Student: What surface does this 75-residue minibinder cover on its target, an SCP2 domain-containing protein from Actinomycetota?

The target is MRVQYRVVVGKKDELVDGPDDADVVITVPLADIQADGFDPAVAFMQGRVKSAGSTGQLFTLLRSGDVAAALSRLASRP

The starting binder is SREEIEKKKYKDAKIILSLFFQIYEHEDFISEEDQKEISKVFDGLDNEEFDIKFYERIIKILKNVLKRVLKRVNQ

The two are predicted to dock like this:
Amino acid sequence: MRVQYRVVVGKKDELVDGPDDADVVITVPLADIQADGFDPAVAFMQGRVKSAGSTGQLFTLLRSGDVAAALSRLASRP
Amino acid sequence: SREEIEKKKYKDAKIILSLFFQIYEHEDFISEEDQKEISKVFDGLDNEEFDIKFYERIIKILKNVLKRVLKRVNQ
Repeated sequence: MRVQYRVVVGKKDELVDGPDDADVVITVPLADIQADGFDPAVAFMQGRVKSAGSTGQLFTLLRSGDVAAALSRLASRP
Repeated sequence: SREEIEKKKYKDAKIILSLFFQIYEHEDFISEEDQKEISKVFDGLDNEEFDIKFYERIIKILKNVLKRVLKRVNQ
């Protein structure tokens, strides 16, 4: 399973990690990641996280903490 | 108050997430019909304005799906 993460920093400005043909694509605004108490699984349920691909694979990533870790790393890049 | 509304939205989101996780722990038992119903739930989460009645509707749908999945596990 290959995953692409996208962090939206502006209108046409995204930080991207992972292949363009990934099985799962997860898109989150930077402002949400930086908000106090950010939890990607809760944000997903609230409609603040866009996702494409297998729902089962998405929930595996959410349960393991992989989404939170990847978003934190991507949002911290210089 | 706004703070109380946001706390309830957060609590309802956690319940919805828990129900999704329980359903997908038994993914081999998710029927094609149930998968379509789950997909409608995801469409609603992306496209509808959130209020407490929306969360209650989603929770009810997911509870019914979970009951069907658990029945298949026990067959």

Tutor: A mostly helical, largely hydrophobic patch, including the target's Ala41, Val42, Phe44, Met45, Phe59 and Leu62, along with Thr55 and Arg63. The binder's first helix supplies most of the contact, helped by its second helix and a loop. All structures and outcomes here are computed predictions, not laboratory measurements. Each trial is compared with the baseline, the best design so far.

Student: Binder Phe42 to Val: good idea or bad idea for binding?

Tutor: Good idea; predicted affinity rises sharply, and this becomes the baseline. From the second helix, the phenylalanine rests against the target's Phe44, Thr55 and Phe59. Valine only grazes the first two, but binder Leu45 now reaches target Phe44. Removing the ring may let the helix settle more comfortably.

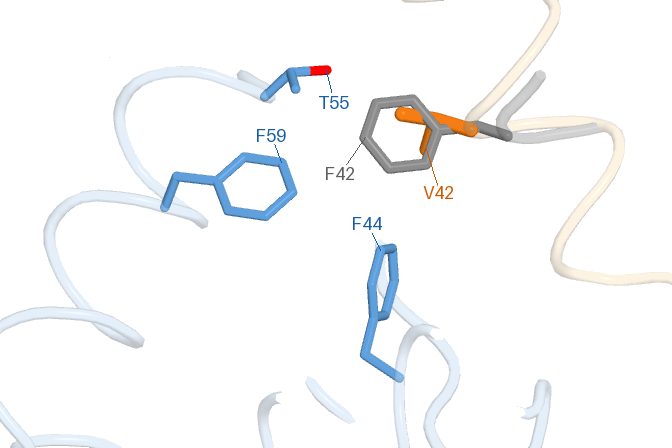
Binder Phe42 to Val, with the old side chain gray, the new one orange, and target Phe44, Thr55 and Phe59 blue. Each close-up shows one of several predicted models, with close polar atoms joined by dashes; the text counts only contacts that most of the models share.

Student: How would you classify binder Leu17 to Phe: enhancing, neutral or detrimental?

Tutor: Strongly detrimental to predicted affinity, so leucine stays. This first-helix leucine touches target Ala41, Val42 and Met45. The ring gives up Val42 and extends to target Phe59, Leu62 and Arg63, while binder Phe21 loses Phe59 and Leu62. It seems to compete with its own neighbor for space.

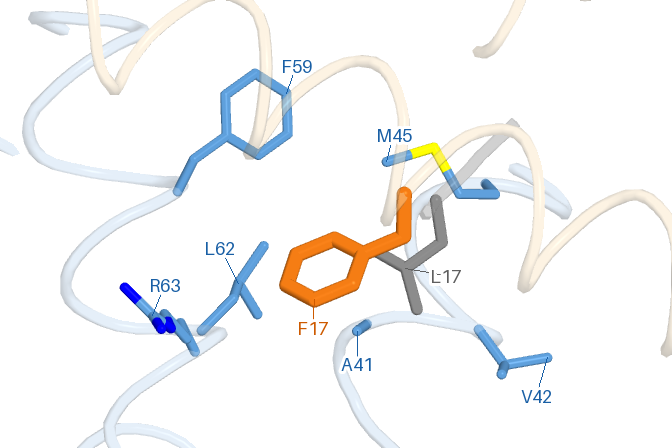
Binder Leu17 to Phe, among target Ala41, Val42, Met45, Phe59, Leu62 and Arg63.

Student: In which direction does binder Tyr24 to Ser push binding?

Tutor: Steeply downward in the prediction, so tyrosine remains. From the first helix, it covers target Thr55, Gly56 and Phe59. With serine, no reliable bound arrangement emerges. A broad ring can lie over the backbone that a glycine leaves exposed, and a small polar side chain probably cannot replace that cover.

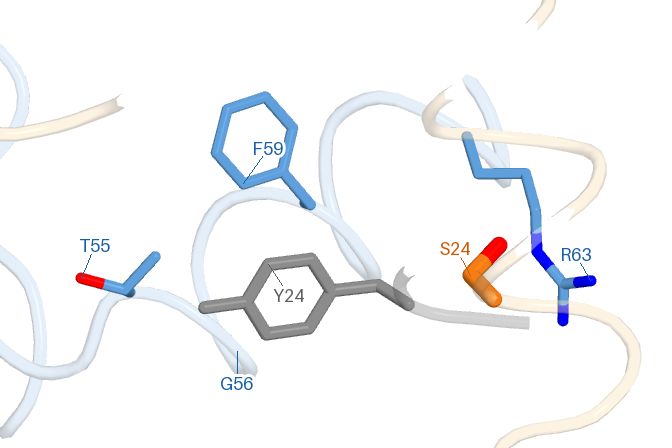
Binder Tyr24 to Ser, beside target Thr55, Gly56, Phe59 and Arg63.

Student: Which tag fits binder Phe20 to Met: better, worse or tie?

Tutor: A predicted tie, leaving the baseline unchanged. Both side chains reach from the first helix to target Met45 and Phe59, and binder Val42 gains firmer contact with target Phe44. A flexible hydrophobic chain apparently does the ring's job here.

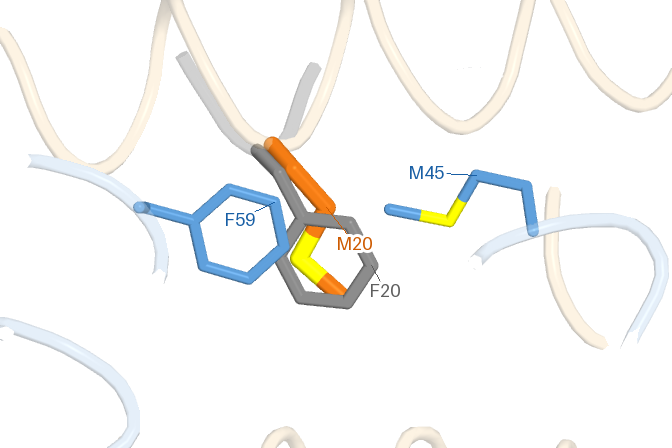
Binder Phe20 to Met, with target Met45 and Phe59.

Student: What's the effect of binder Ile16 to Tyr?

Tutor: Negative, with a large predicted loss, so the swap is dropped. Isoleucine, on the first helix, leans on target Met45, whereas the tyrosine variant cannot be placed with confidence. The ring may be too bulky, though there are no dependable new contacts to confirm that.

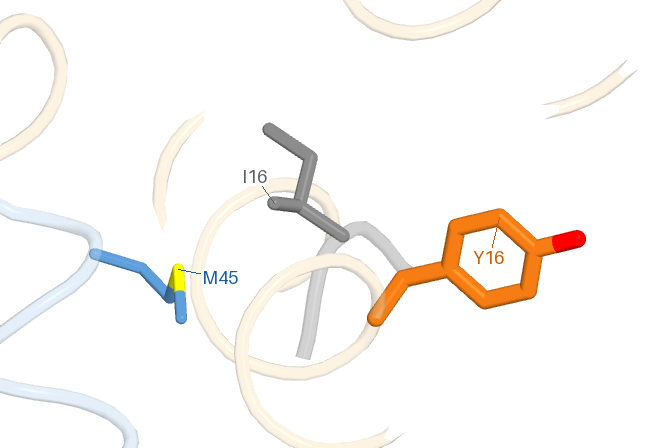
Binder Ile16 to Tyr, laid onto the earlier design's pose beside target Met45.

Student: Is binder Phe21 to Lys a good idea or a bad one?

Tutor: A bad one; predicted binding drops a long way, and phenylalanine stays. This first-helix residue lies against target Phe59, Leu62 and Arg63, with a backbone hydrogen bond to that arginine. Lysine leaves the binder's placement uncertain. A positive charge is probably unwelcome among hydrophobic groups and beside another positive charge.

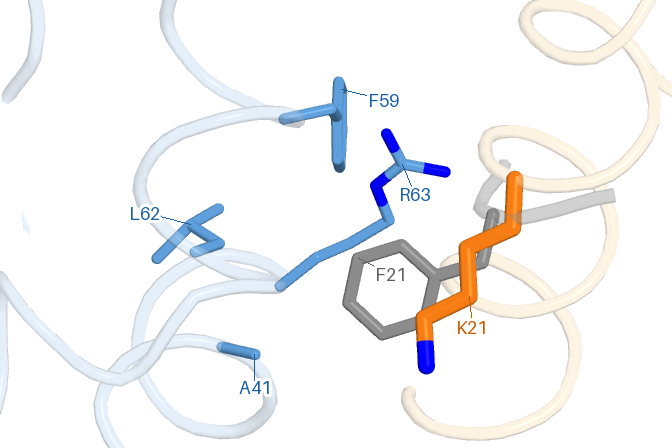
Binder Phe21 to Lys, near target Ala41, Phe59, Leu62 and Arg63.

Student: Is binder Leu17 to Ala enhancing, neutral or detrimental?

Tutor: Enhancing, as modelled, and Ala17 joins the baseline. Alanine keeps target Ala41 and Met45 while losing Val42, and binder Phe21 now also reaches target Ala41. Since phenylalanine fares far worse than leucine and alanine fares better, a small residue here seems to give Phe21 room.

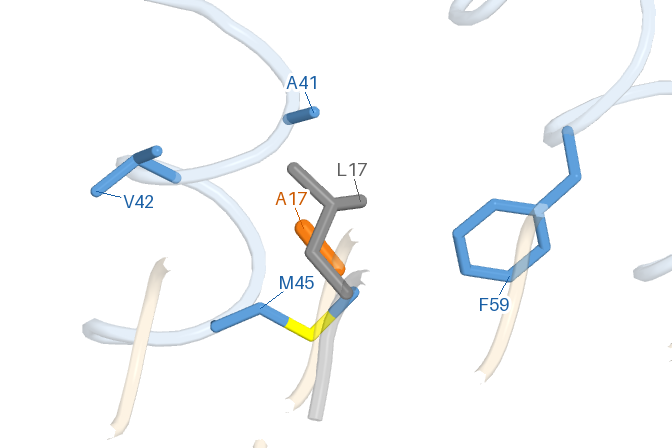
Binder Leu17 to Ala, facing target Ala41, Val42, Met45 and Phe59.

Student: With Ala17 in place, which way does binder Phe20 to Met push binding?

Tutor: Upward, by prediction, so Met20 is carried forward. Position 20 touches target Met45 and Phe59 either way. Binder Ala17 trades target Met45 for Val42, binder Tyr24 gains a backbone hydrogen bond to target Arg63, and binder Asp46 loses one to target Lys50. Those mixed shifts offer no clear cause, but the same swap ties alongside Leu17, so its value appears to depend on its neighbor.

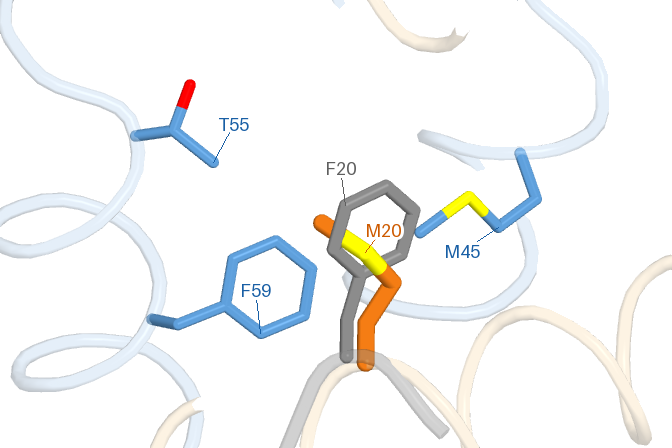
Binder Phe20 to Met, with target Met45, Thr55 and Phe59.

Student: Better, worse or tie for binder Ile16 to Ala?

Tutor: Better in the prediction, making this the baseline. Alanine still touches target Met45, while binder Tyr24 loses its backbone hydrogen bond to target Arg63. The contacts alone don't explain the gain, but together with the tyrosine result it suggests that space beside Met45 is tight.

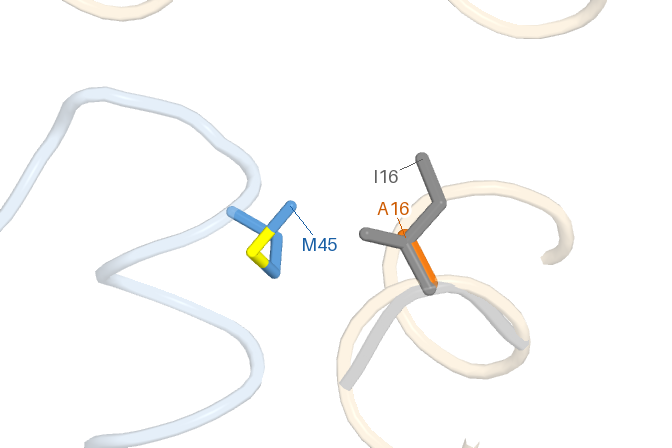
Binder Ile16 to Ala, next to target Met45.

Student: What's the effect of binder Met20 to Leu?

Tutor: Neutral, as computed, so methionine is retained. Leucine meets the same target pair, Met45 and Phe59, although binder Ala17 loses touch with target Val42. The two side chains are hydrophobic and similar in size, which may make them interchangeable here.

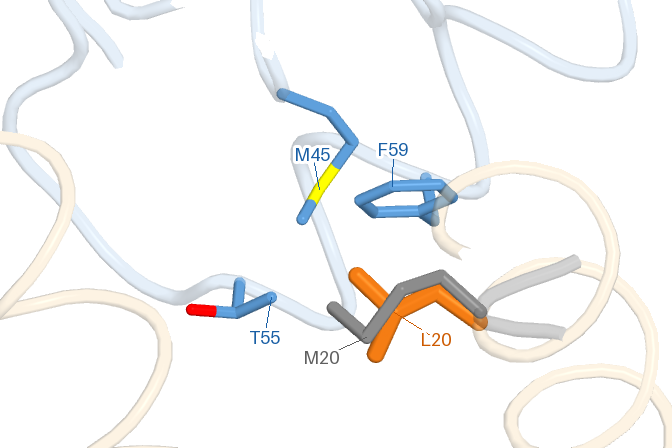
Binder Met20 to Leu, alongside target Met45, Thr55 and Phe59.

Student: Binder Asp46 to Glu: good idea or bad?

Tutor: Neither, really. Predicted binding holds steady, and aspartate stays. On the second helix, it just brushes target Lys50, while glutamate finds no lasting partner on the target. Binder Tyr24 regains its backbone hydrogen bond to target Arg63. Despite the opposite charges, the pairing with Lys50 seems to contribute little.

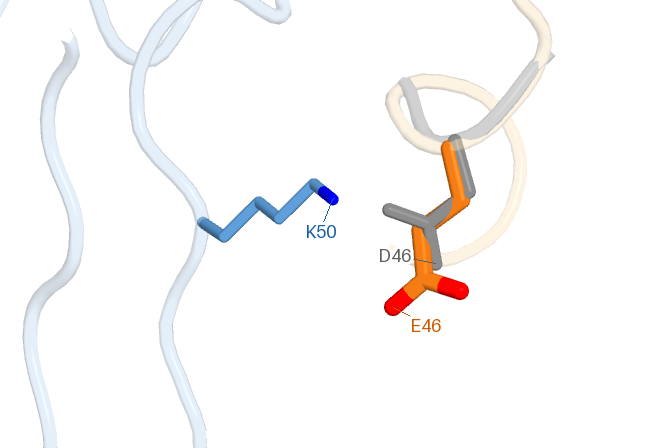
Binder Asp46 to Glu, with target Lys50.

Student: Would you class binder Ala13 to Leu as enhancing, neutral or detrimental?

Tutor: Detrimental to expected affinity, so the baseline keeps alanine. This first-helix residue touches target Met45, and leucine adds target Val42 and Gln46. However, binder Lys14 and Ala17 both lose target Val42, and binder Tyr55 loses its hydrogen bond to the backbone of target Met45. The extra bulk may prop the surfaces apart.

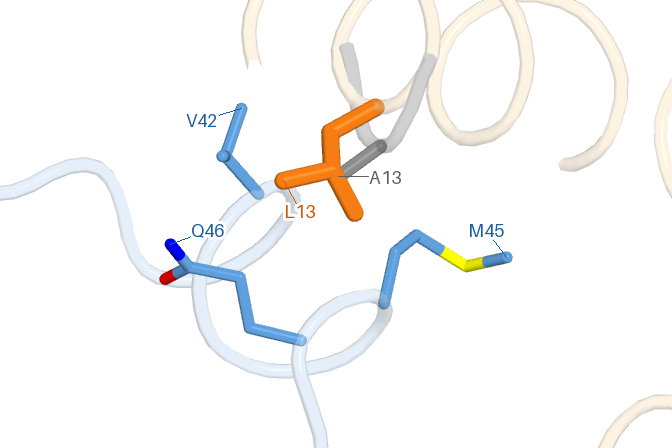
Binder Ala13 to Leu, beside target Val42, Met45 and Gln46.

Student: Where does binder Phe21 to Leu push binding?

Tutor: Nowhere much; the prediction stays put, as does the baseline. Leucine keeps target Ala41, Phe59 and Arg63 but loses Leu62 and the backbone hydrogen bond, while binder Glu25 comes against target Arg63. A smaller hydrophobic group seems adequate.

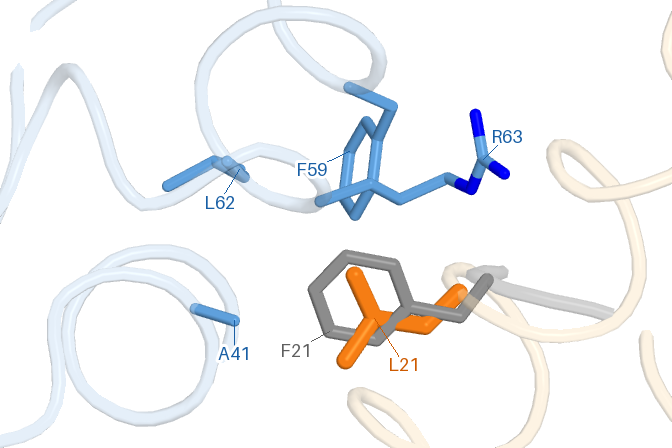
Binder Phe21 to Leu, among target Ala41, Phe59, Leu62 and Arg63.

Student: How would you tag binder Phe21 to Met: better, worse or tie?

Tutor: A computed tie, so phenylalanine remains. Methionine holds target Phe59, Leu62 and Arg63, giving up Ala41 and the backbone hydrogen bond. As with leucine, neither that bond nor an aromatic ring looks essential.

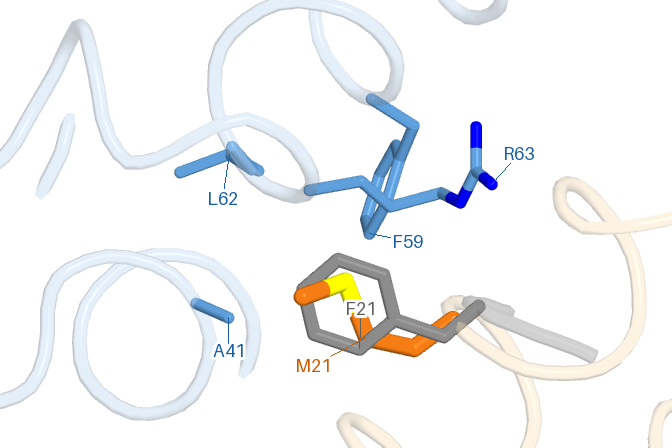
Binder Phe21 to Met, facing target Ala41, Phe59, Leu62 and Arg63.

Student: And binder Phe21 to Trp?

Tutor: Negative for predicted binding, and it is not kept. Tryptophan retains target Ala41, Leu62 and Arg63 but loses Phe59 and the backbone hydrogen bond. Leucine and methionine tie without that bond, yet both keep Phe59, so the larger ring's poor fit against Phe59 is the likelier cause.

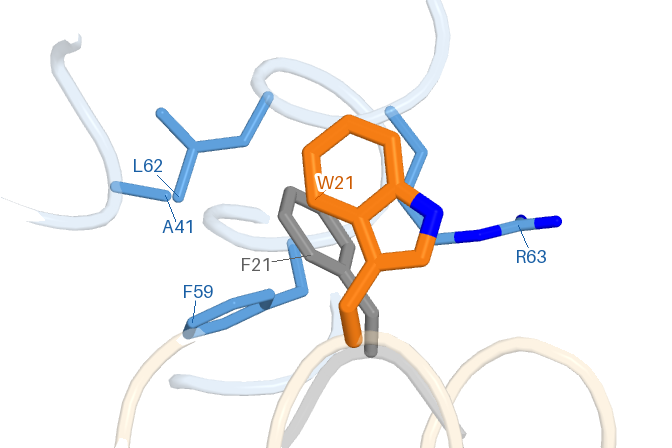
Binder Phe21 to Trp, with target Ala41, Phe59, Leu62 and Arg63.

Student: Good idea or bad to swap binder Lys14 to Arg?

Tutor: Neither; modelled binding is about level, and lysine stays. Both lie against target Val42 from the first helix. Valine offers no charge to pair with, so the hydrocarbon stretch they share probably makes the contact.

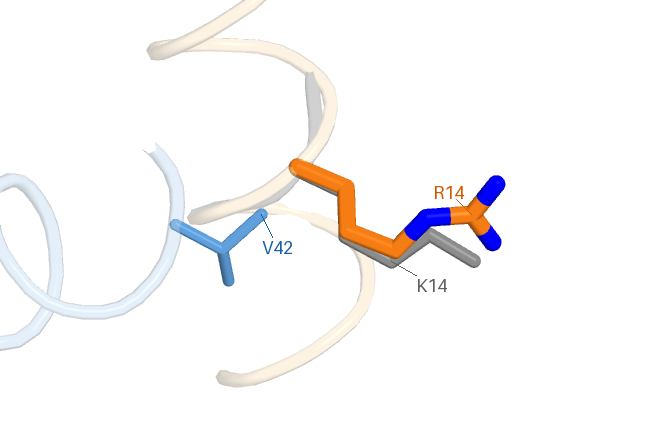
Binder Lys14 to Arg, next to target Val42.

Student: Which design ranks best overall?

Tutor: The one carrying Phe42 to Val, Leu17 to Ala, Phe20 to Met and Ile16 to Ala. It ranks far above the start, with a confidently predicted interface.

Its sequence is SREEIEKKKYKDAKIAASLMFQIYEHEDFISEEDQKEISKVVDGLDNEEFDIKFYERIIKILKNVLKRVLKRVNQ

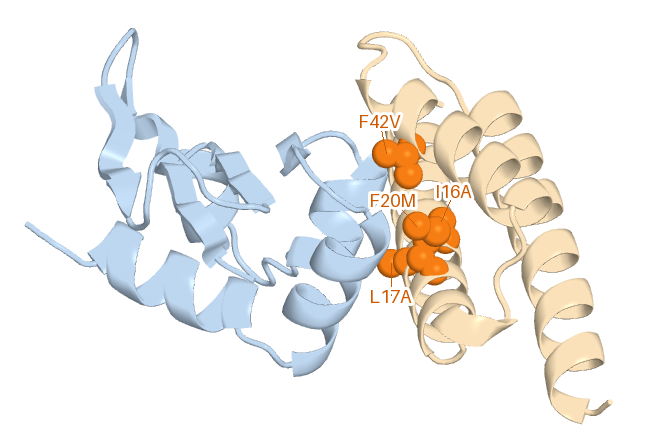
The whole final complex, with the target pale blue, the binder pale orange, and side chains that differ from the start as orange spheres.

Student: So what does this target want from a binder?

Tutor: The predictions favor well-fitted hydrophobic cover over the target's Met45 and Phe59, mainly from the binder's first helix. On the binder, that means methionine or leucine at 20, phenylalanine, leucine or methionine at 21, and tyrosine at 24. Around them, small side chains do best: alanine at 13, 16 and 17, and valine at 42, which joins binder Leu45 against target Phe44.

Further contacts come from binder Tyr10 and Lys14 on target Val42, binder Phe50 on target Gln46, and the hydrogen bond from binder Tyr55, in the third helix, to the backbone of target Met45. Charge-preserving swaps at binder positions 14 and 46 make little difference.

The predictions argue against bulk at binder positions 13, 16, 17 and 42, lysine or tryptophan at 21, and serine at 24. A side chain that touches more of this target can still lower predicted affinity, apparently by keeping its neighbors from fitting.